Tuning a minibinder against the Ras-associating domain of afadin

Our target is the Ras-associating domain of mouse afadin: SGGTLRIYADSLKPNIPYKTILLSTTDTADFAVAESLEKYGLEKENPKDYCIARVMLPPGAQHSDERGAKEIILDDDECPLQIFREWPSDKGILVFQLKRRPP

We start from this 72-residue minibinder: MRDLTDEEVEEISRLKKELPVEEEITLEEYERFFDRQLRRLGLRDYKVNVFKEGDKYILDITTKNKKYRFIL

Predicted starting complex, target first:
């Protein structure tokens, strides 16, 4: 199954609201990192230095709000579109951030 | 080297119906998406082309003996 997913990159390109990538439900996070880097003009970067994090926000929060946010870095083999589609509506807002992988 | 089975054609038809057509997604991204799906189905020698014709996006898949056309 396929769809689009909004990828934010607030720590890398703060002046860009988001970019949209095209994924299947079986496309993995490492693939999504490479696609996201290209959309943000970072295609010459090493994808292994980057990750996608899922960020859980309280209802009504904006993607950039840090208060009450919980961040979990996706393992390379997790499937972000699948996670998004299976996300329970009562757990708040799920946002995906492209960011440099922590040391 | 082969053509698509009827089941594979139906799978492509389902995939295209589920995909949004958005200006943010380039023709090349649609091509890469369907190329990935065809590779996952085991096809090896094929050509994928996505282009705009009038106000529609068209997906052409060329296999050994057939051409398949889908409107996205």
């Amino acid at each position: 199954s396929g769809g689009t997913l909004r990828i934010y990159a607030d720590s890398l390109k703060p002046n860009i609201p988001y970019k949209t990538i095209l994924l299947s439900t079986t496309d993995t996070a490492d693939f999504a990192v490479a696609e996201s880097l290209e959309k943000y003009g970072l295609e010459k970067e090493n994808p292994k230095d980057y990750c996608i994090a899922r960020v859980m926000l309280p209802p009504g929060a904006q993607h950039s709000d840090e208060r009450g946010a919980k961040e979990i870095i996706l393992d390379d083999d997790e499937c972000p579109l699948q996670i998004f589609r299976e996300w329970p509506s009562d757990k708040g807002i799920l946002v995906f951030q492209l960011k440099r992988r922590p040391p | 080297m082969r053509d698509l089975t009827d089941e594979e054609v139906e799978e492509i038809s389902r995939l295209k119906k589920e995909l949004p057509v958005e200006e943010e997604i380039t023709l090349e991204e649609y091509e890469r998406f369907f190329d990935r799906q065809l590779r996952r189905l085991g096809l090896r020698d094929y050509k994928v082309n996505v282009f705009k014709e009038g106000d529609k996006y068209i997906l052409d898949i060329t296999t050994k003996n057939k051409k398949y056309r889908f409107i996205l």

The site centres on the target's Leu22, in a strand running from Thr20 to Ser24, with Gly2 and Thr4 alongside. Around it lie the target's charged Asp27, Glu35, Glu38 and Lys39. The binder covers this surface with two helices and the loop between them, resting its Leu19, Ile25, Tyr30 and Phe33 on the central leucine.

All structures and outcomes here are computed rather than measured, and real binding may differ. Each mutant is built on, and compared with, the best design so far, which we call the reference.

We begin with Glu22Asp in the binder's loop, where the glutamate hydrogen-bonds to target Thr4. In simulations, this mutant is predicted to bind about as favorably as the reference, which stays. The shorter aspartate only grazes target Thr4 and Thr20, while binder Glu24 gains a hydrogen bond to target Tyr18, perhaps in compensation.

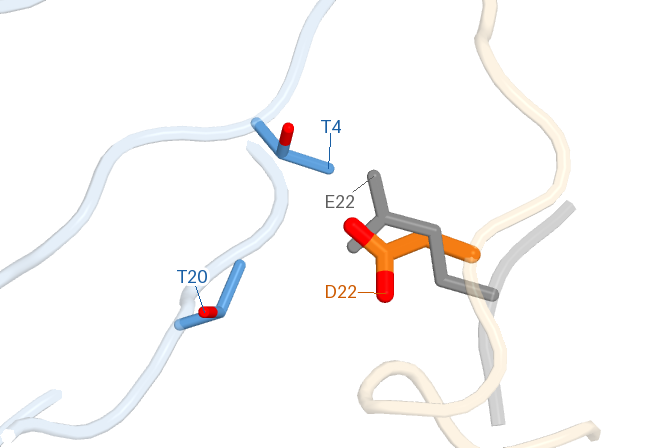
Glu22Asp near target Thr4 and Thr20, with the old side chain gray, the new one orange and target residues blue. Each close-up shows one of several predicted models, with close polar atoms joined by dashes; only those that persist from model to model count as bonds in the text.

Leu19Ile changes a first-helix residue that sits against target Gly2 and Leu22. The thing to know is that it slightly strengthens the predicted interaction, giving a new reference. Isoleucine keeps the same partners, and binder Glu18 gains a hydrogen bond to the backbone of target Gly2, which may outweigh the one binder Glu22 loses to target Thr4.

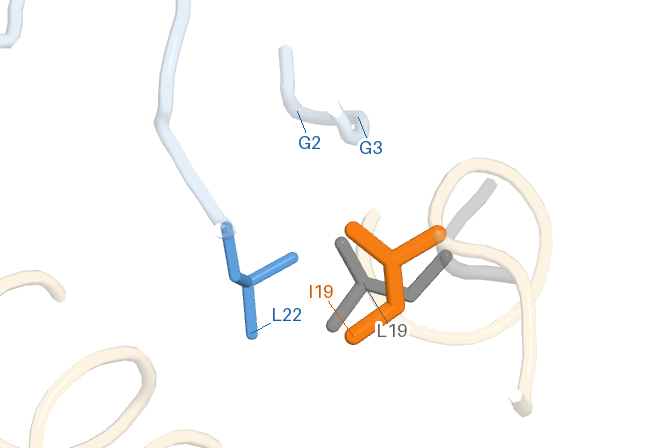
Leu19Ile beside target Gly2, Gly3 and Leu22.

Now we combine Ile19Arg with Arg36His, Gln37Tyr and Arg40Asn in the second helix. Ile19 lies on target Gly2 and Leu22, Gln37 brushes target Ser24, and Arg36 and Arg40 form salt bridges with target Asp27. These substitutions greatly reduce predicted affinity. No reliable pose emerges, so contacts cannot tell us which mutation is responsible.

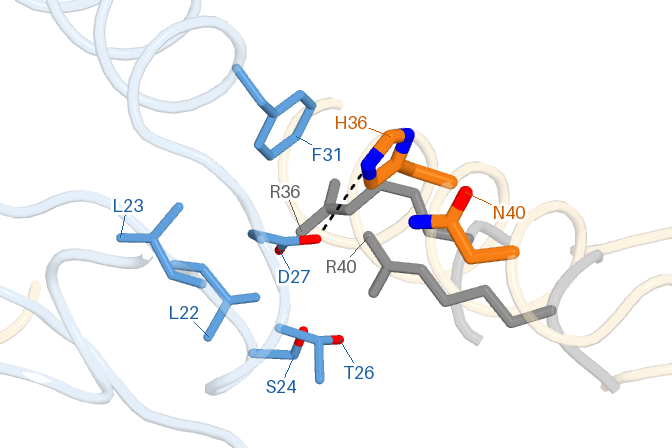
Arg36His and Arg40Asn with target Ser24, Thr26, Asp27 and Phe31.

Another mutant joins Glu22Gln, Glu24Arg, Arg32Glu and Gln37Tyr. Binder Glu22 and Gln37 hardly reach the target, but Glu24 hydrogen-bonds to target Thr20 and Lys39, and Arg32 pairs with target Glu35 and Glu38. We expect this set to leave the binder holding far less tightly. Its placement is uncertain; the charge reversals are plausible culprits, though neither is isolated.

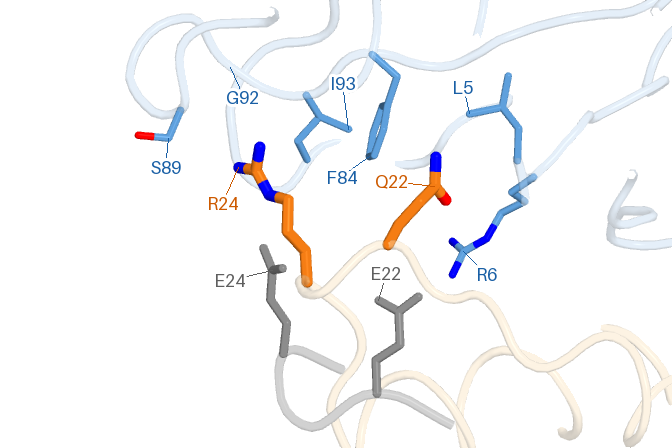
Glu24Arg and Glu22Gln near target Arg6, Phe84 and Ile93, with the old binder laid onto the new pose.

Thr62Ile alters a binder strand residue with no steady target contact. In the modelled complex, it binds about as favorably as the reference and is not kept. Isoleucine makes no lasting contact either, which probably explains the indifference.

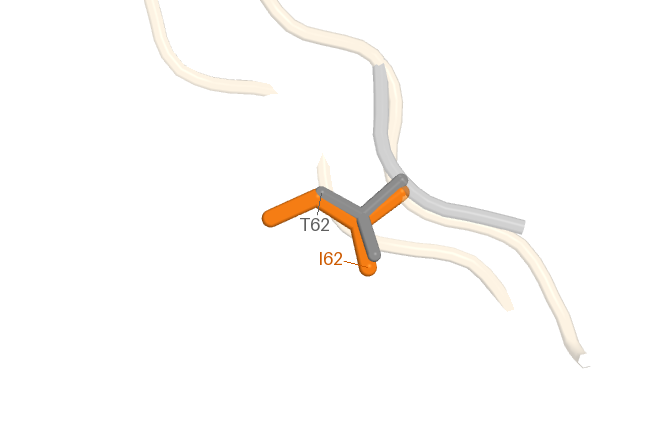
Thr62Ile, with no target residue close enough to draw.

Next comes Ile19Arg alone, at the contact with target Gly2 and Leu22. What matters here is that it severely weakens the predicted interaction. The binder has no dependable pose, likely because a long, charged side chain suits this close, nonpolar contact poorly. This mutation could by itself account for the loss in the earlier combination containing it.

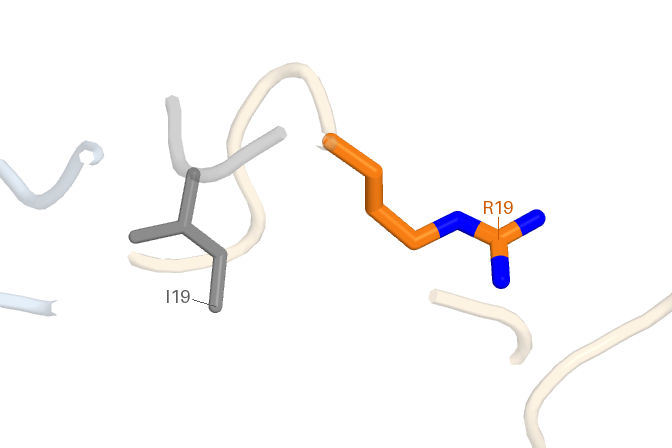
Ile19Arg, with the old binder laid onto the new pose and no target residue near enough to draw.

Glu22Tyr replaces a loop glutamate that now only skims target Thr4 and Thr20. The substitution reduces computed affinity. The ring settles against target Thr20, but binder Pro20 comes off target Gly3, so the added bulk may disturb how the loop sits.

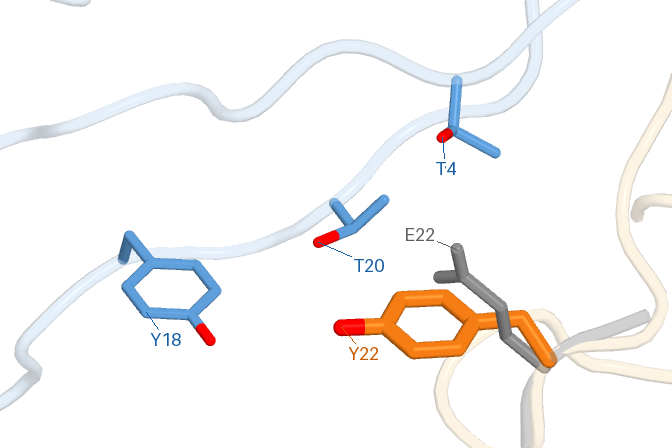
Glu22Tyr with target Thr4, Tyr18 and Thr20.

Ile25Leu changes the loop residue nestled among target Thr4, Thr20, Ile21 and Leu22. By the prediction, it probably leaves the binder attached less tightly. Leucine retains only target Thr20 and Leu22, and binder Arg32 loses its salt bridge to target Glu38. The side chains are the same size, so where they branch seems to matter.

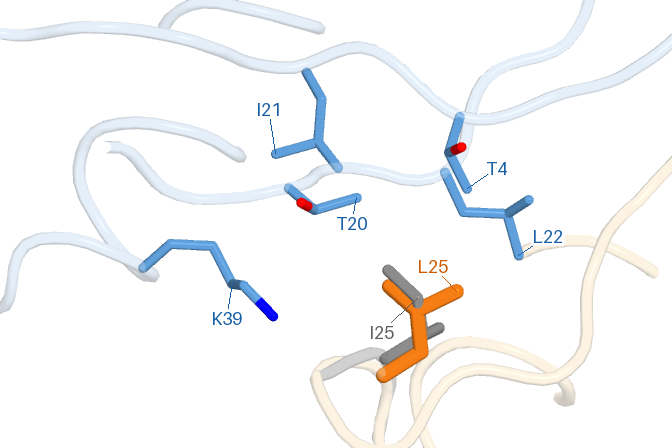
Ile25Leu among target Thr4, Thr20, Ile21 and Leu22.

Glu29Asp shortens a second-helix residue that lies along target Lys39 and forms a salt bridge with it, close to the like charge of target Glu35. In simulations, this mutant is predicted to bind less favorably than the reference. The salt bridge and the repulsion remain, but packing against the lysine goes, and binder Ile25 slips off target Ile21. Glutamate's extra methylene apparently supplies useful contact.

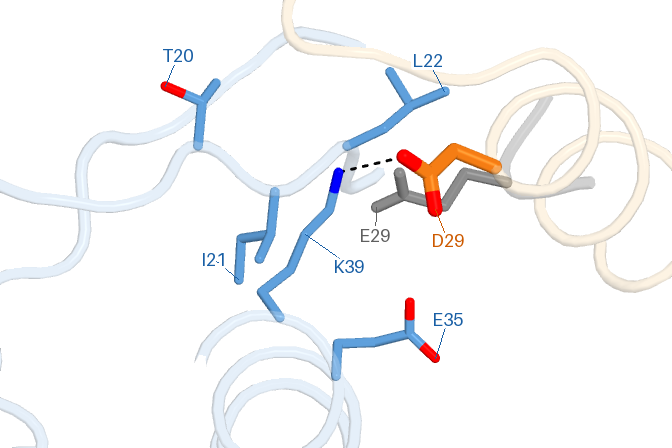
Glu29Asp near target Ile21, Glu35 and Lys39.

Consider Met1Glu, Ser13Asn, Pro20Gly and Glu22Asp together. Binder Met1 and Ser13 have no steady partners, Pro20 rests on target Gly3 and Thr4, and Glu22 grazes target Thr4 and Thr20. The point is that this set strengthens the predicted interaction, so all four are carried forward. Glycine gives up the proline's contacts, aspartate stays marginal, and binder Glu24 gains a hydrogen bond to target Tyr18. A more flexible loop may settle better, but we cannot credit any one mutation.

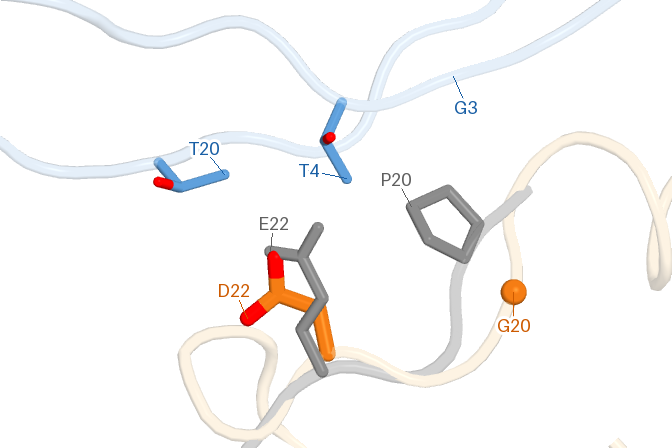
Glu22Asp and Pro20Gly beside target Gly3, Thr4 and Thr20.

We turn to Glu18Arg, Asp22Glu, Glu24Arg and Ile25Gly. Binder Glu18 hydrogen-bonds to target Ser1 and Gly2, Asp22 is peripheral, and Glu24 and Ile25 hold the strand around target Thr20. The substitutions sharply reduce modelled affinity. There is no trustworthy pose, though stripping the side chain from position 25 and reversing the charge at 24 are reasonable suspects.

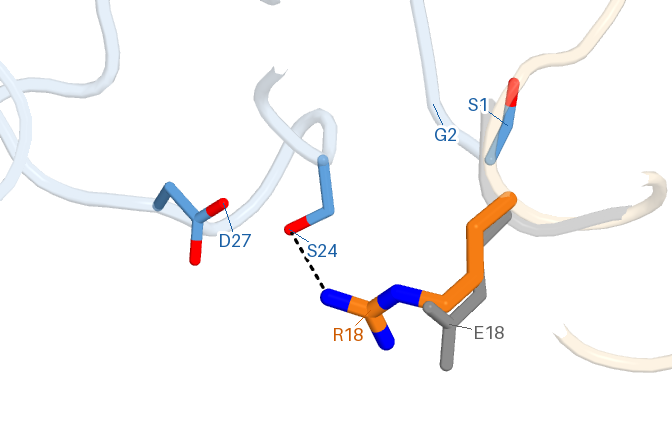
Glu18Arg near target Ser1, Gly2, Ser24 and Asp27, with the old binder laid onto the new pose.

Ile19Tyr puts an aromatic ring where isoleucine meets target Gly2 and Leu22. This is expected to leave the binder gripping far less tightly. Again no clear pose appears. Since neutral tyrosine and charged arginine both fare badly here, limited room is a likely explanation.

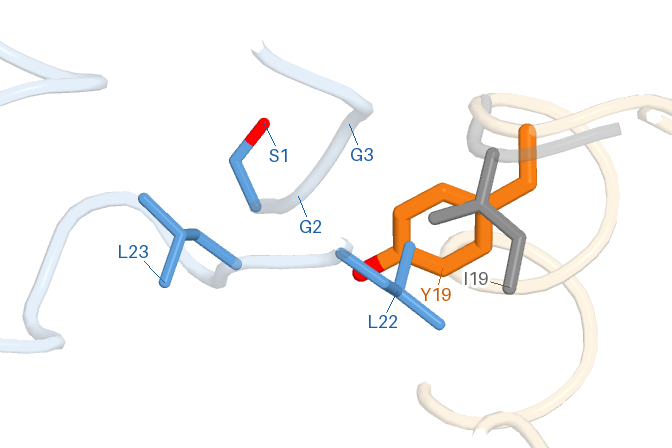
Ile19Tyr with target Gly2, Gly3 and Leu22.

Take Glu18Arg by itself, replacing the first-helix glutamate bonded to target Ser1 and Gly2. In the computed complex, it binds about as favorably as the reference, which stands. Arginine still hydrogen-bonds to target Ser1 and leans on target Arg85 despite their like charge. This edge seems to accept either charge, pointing to the other mutations in the earlier set.

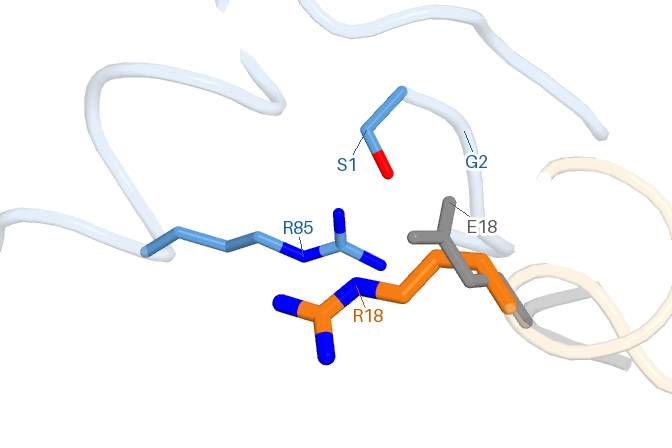
Glu18Arg with target Ser1, Gly2 and Arg85.

Arg40Phe replaces an arginine that hydrogen-bonds to target Ser24 and Thr26 and pairs with target Asp27. The thing to notice is that it leaves the predicted interaction about where it was, and we keep the reference. Phenylalanine finds no steady partner, suggesting that those polar contacts contribute little overall.

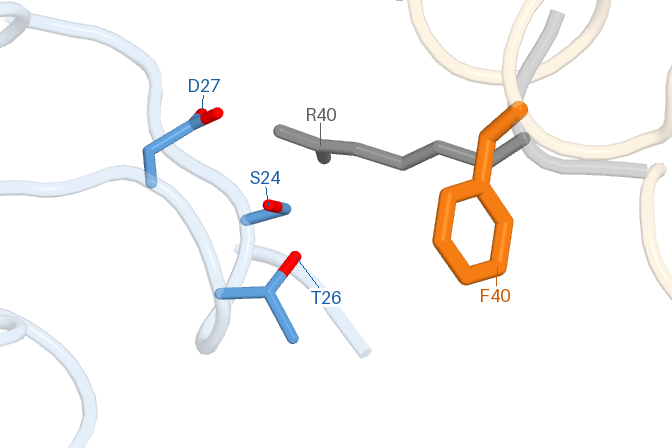
Arg40Phe near target Ser24, Thr26 and Asp27.

Arg40Leu swaps the same arginine, with the same partners, for an aliphatic side chain. The substitution is roughly neutral for predicted affinity and is not adopted. Leucine also makes no lasting contact. Perhaps binder Arg36 is partner enough for target Asp27.

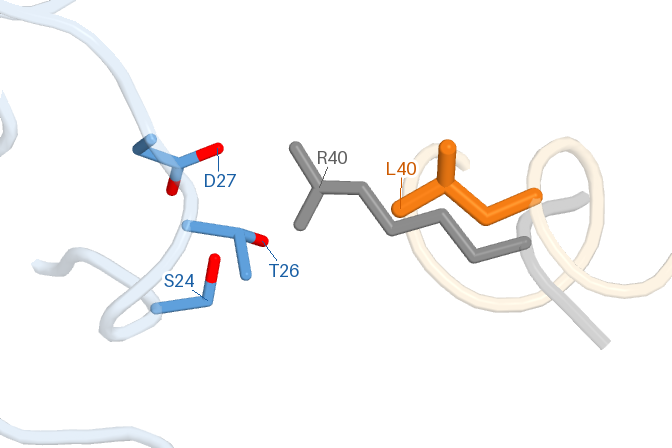
Arg40Leu near target Ser24, Thr26 and Asp27.

Ile25Met returns us to the residue packed among target Thr4, Thr20, Ile21 and Leu22. It probably leaves the binder bound far less tightly, according to the prediction. Methionine misses target Thr4, and binder Glu24 loses its hydrogen bond to target Tyr18 and its packing against target Thr20. As with leucine, hydrophobicity without isoleucine's shape appears insufficient.

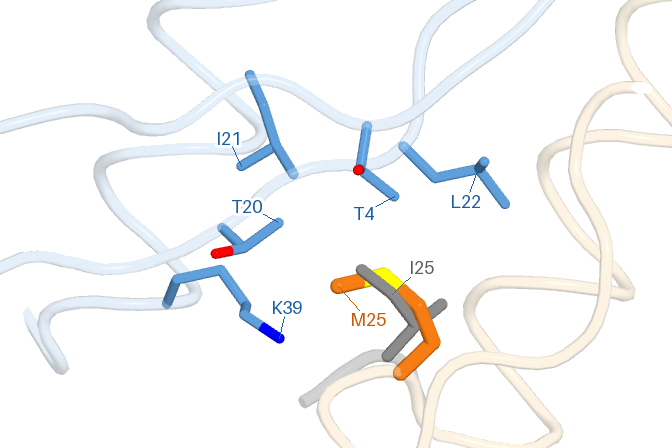
Ile25Met among target Thr4, Thr20, Ile21 and Leu22.

Arg36Asp reverses the charge of a residue that pairs with target Asp27 and lies against target Phe31. From simulations of the complex, this mutant is expected to bind less favorably than the reference. Those contacts vanish, and the new carboxylate sits near target Asp27, where it is presumably repelled.

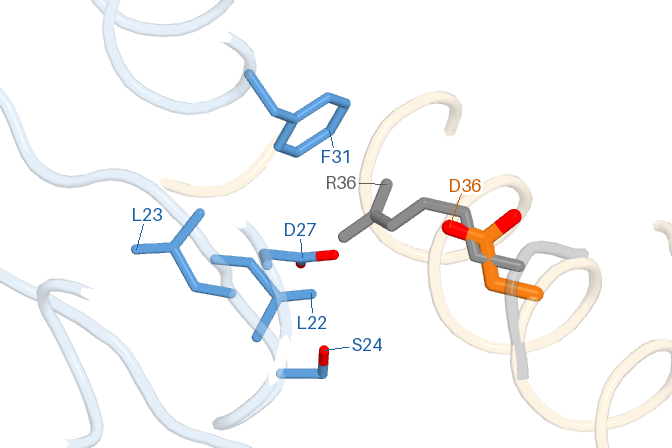
Arg36Asp with target Asp27 and Phe31.

Arg36Ile puts a nonpolar residue at that same contact with target Asp27 and Phe31. What we learn is that it weakens the modelled interaction too. Isoleucine still touches the ring but cannot form the salt bridge, so the positive charge seems to count.

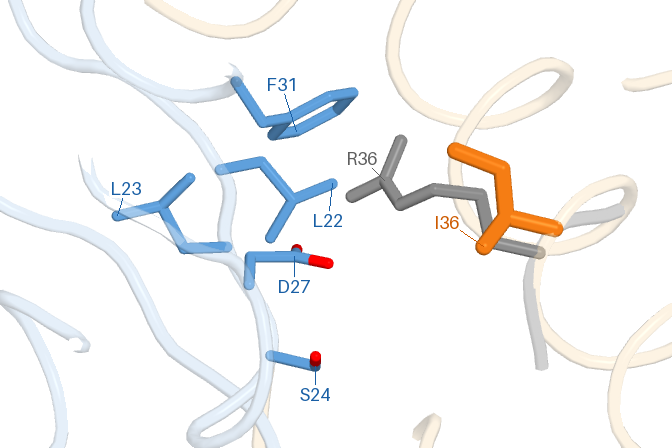
Arg36Ile with target Asp27 and Phe31.

Gln37Tyr, on its own, changes the second-helix glutamine that brushes target Ser24. The substitution enhances predicted affinity and joins the reference. Tyrosine has no steady target contact, so the contacts do not explain the gain. Its companions probably caused the losses in the combinations where we met it before.

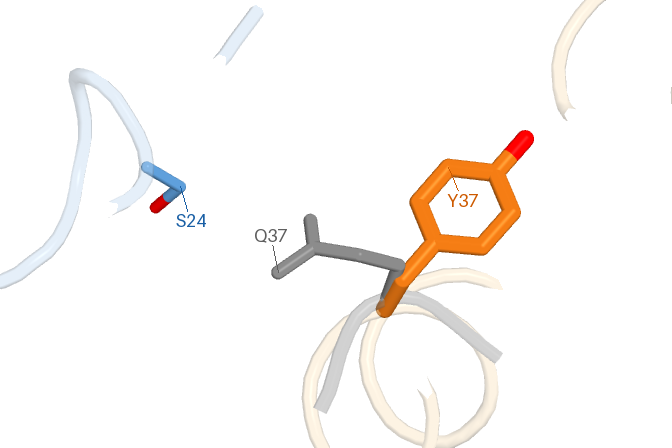
Gln37Tyr near target Ser24.

That mutant is the best design overall: ERDLTDEEVEEINRLKKEIGVDEEITLEEYERFFDRYLRRLGLRDYKVNVFKEGDKYILDITTKNKKYRFIL

It carries Met1Glu, Ser13Asn, Leu19Ile, Pro20Gly, Glu22Asp and Gln37Tyr. It is predicted to bind far better than the starting design, with a confidently modelled interface.

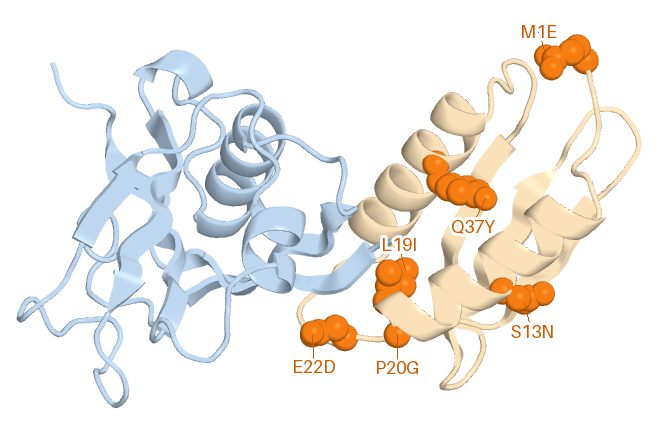
The final complex, with the target pale blue, the binder pale orange and side chains that differ from the start as orange spheres.

So what does this target want? The predictions favor a closely fitted hydrophobic cover over its Leu22, with isoleucine at binder positions 19 and 25. Binder Tyr30 and Phe33 complete that cover, although neither is varied here. Around it, they favor binder Glu29 reaching target Lys39 and binder Arg36 meeting target Asp27 and Phe31. Binder Glu24, bonded to target Tyr18 and Thr20, and binder Arg32, paired with target Glu35 and Glu38, look worth keeping, though the evidence comes only from combined mutations. Tyrosine is preferred to glutamine at binder position 37, while positions 18 and 40 tolerate the changes tried.

On the binder, the predictions argue against large side chains at 19, tyrosine at 22, leucine or methionine at 25, a shorter acid at 29, and giving up the positive charge at 36.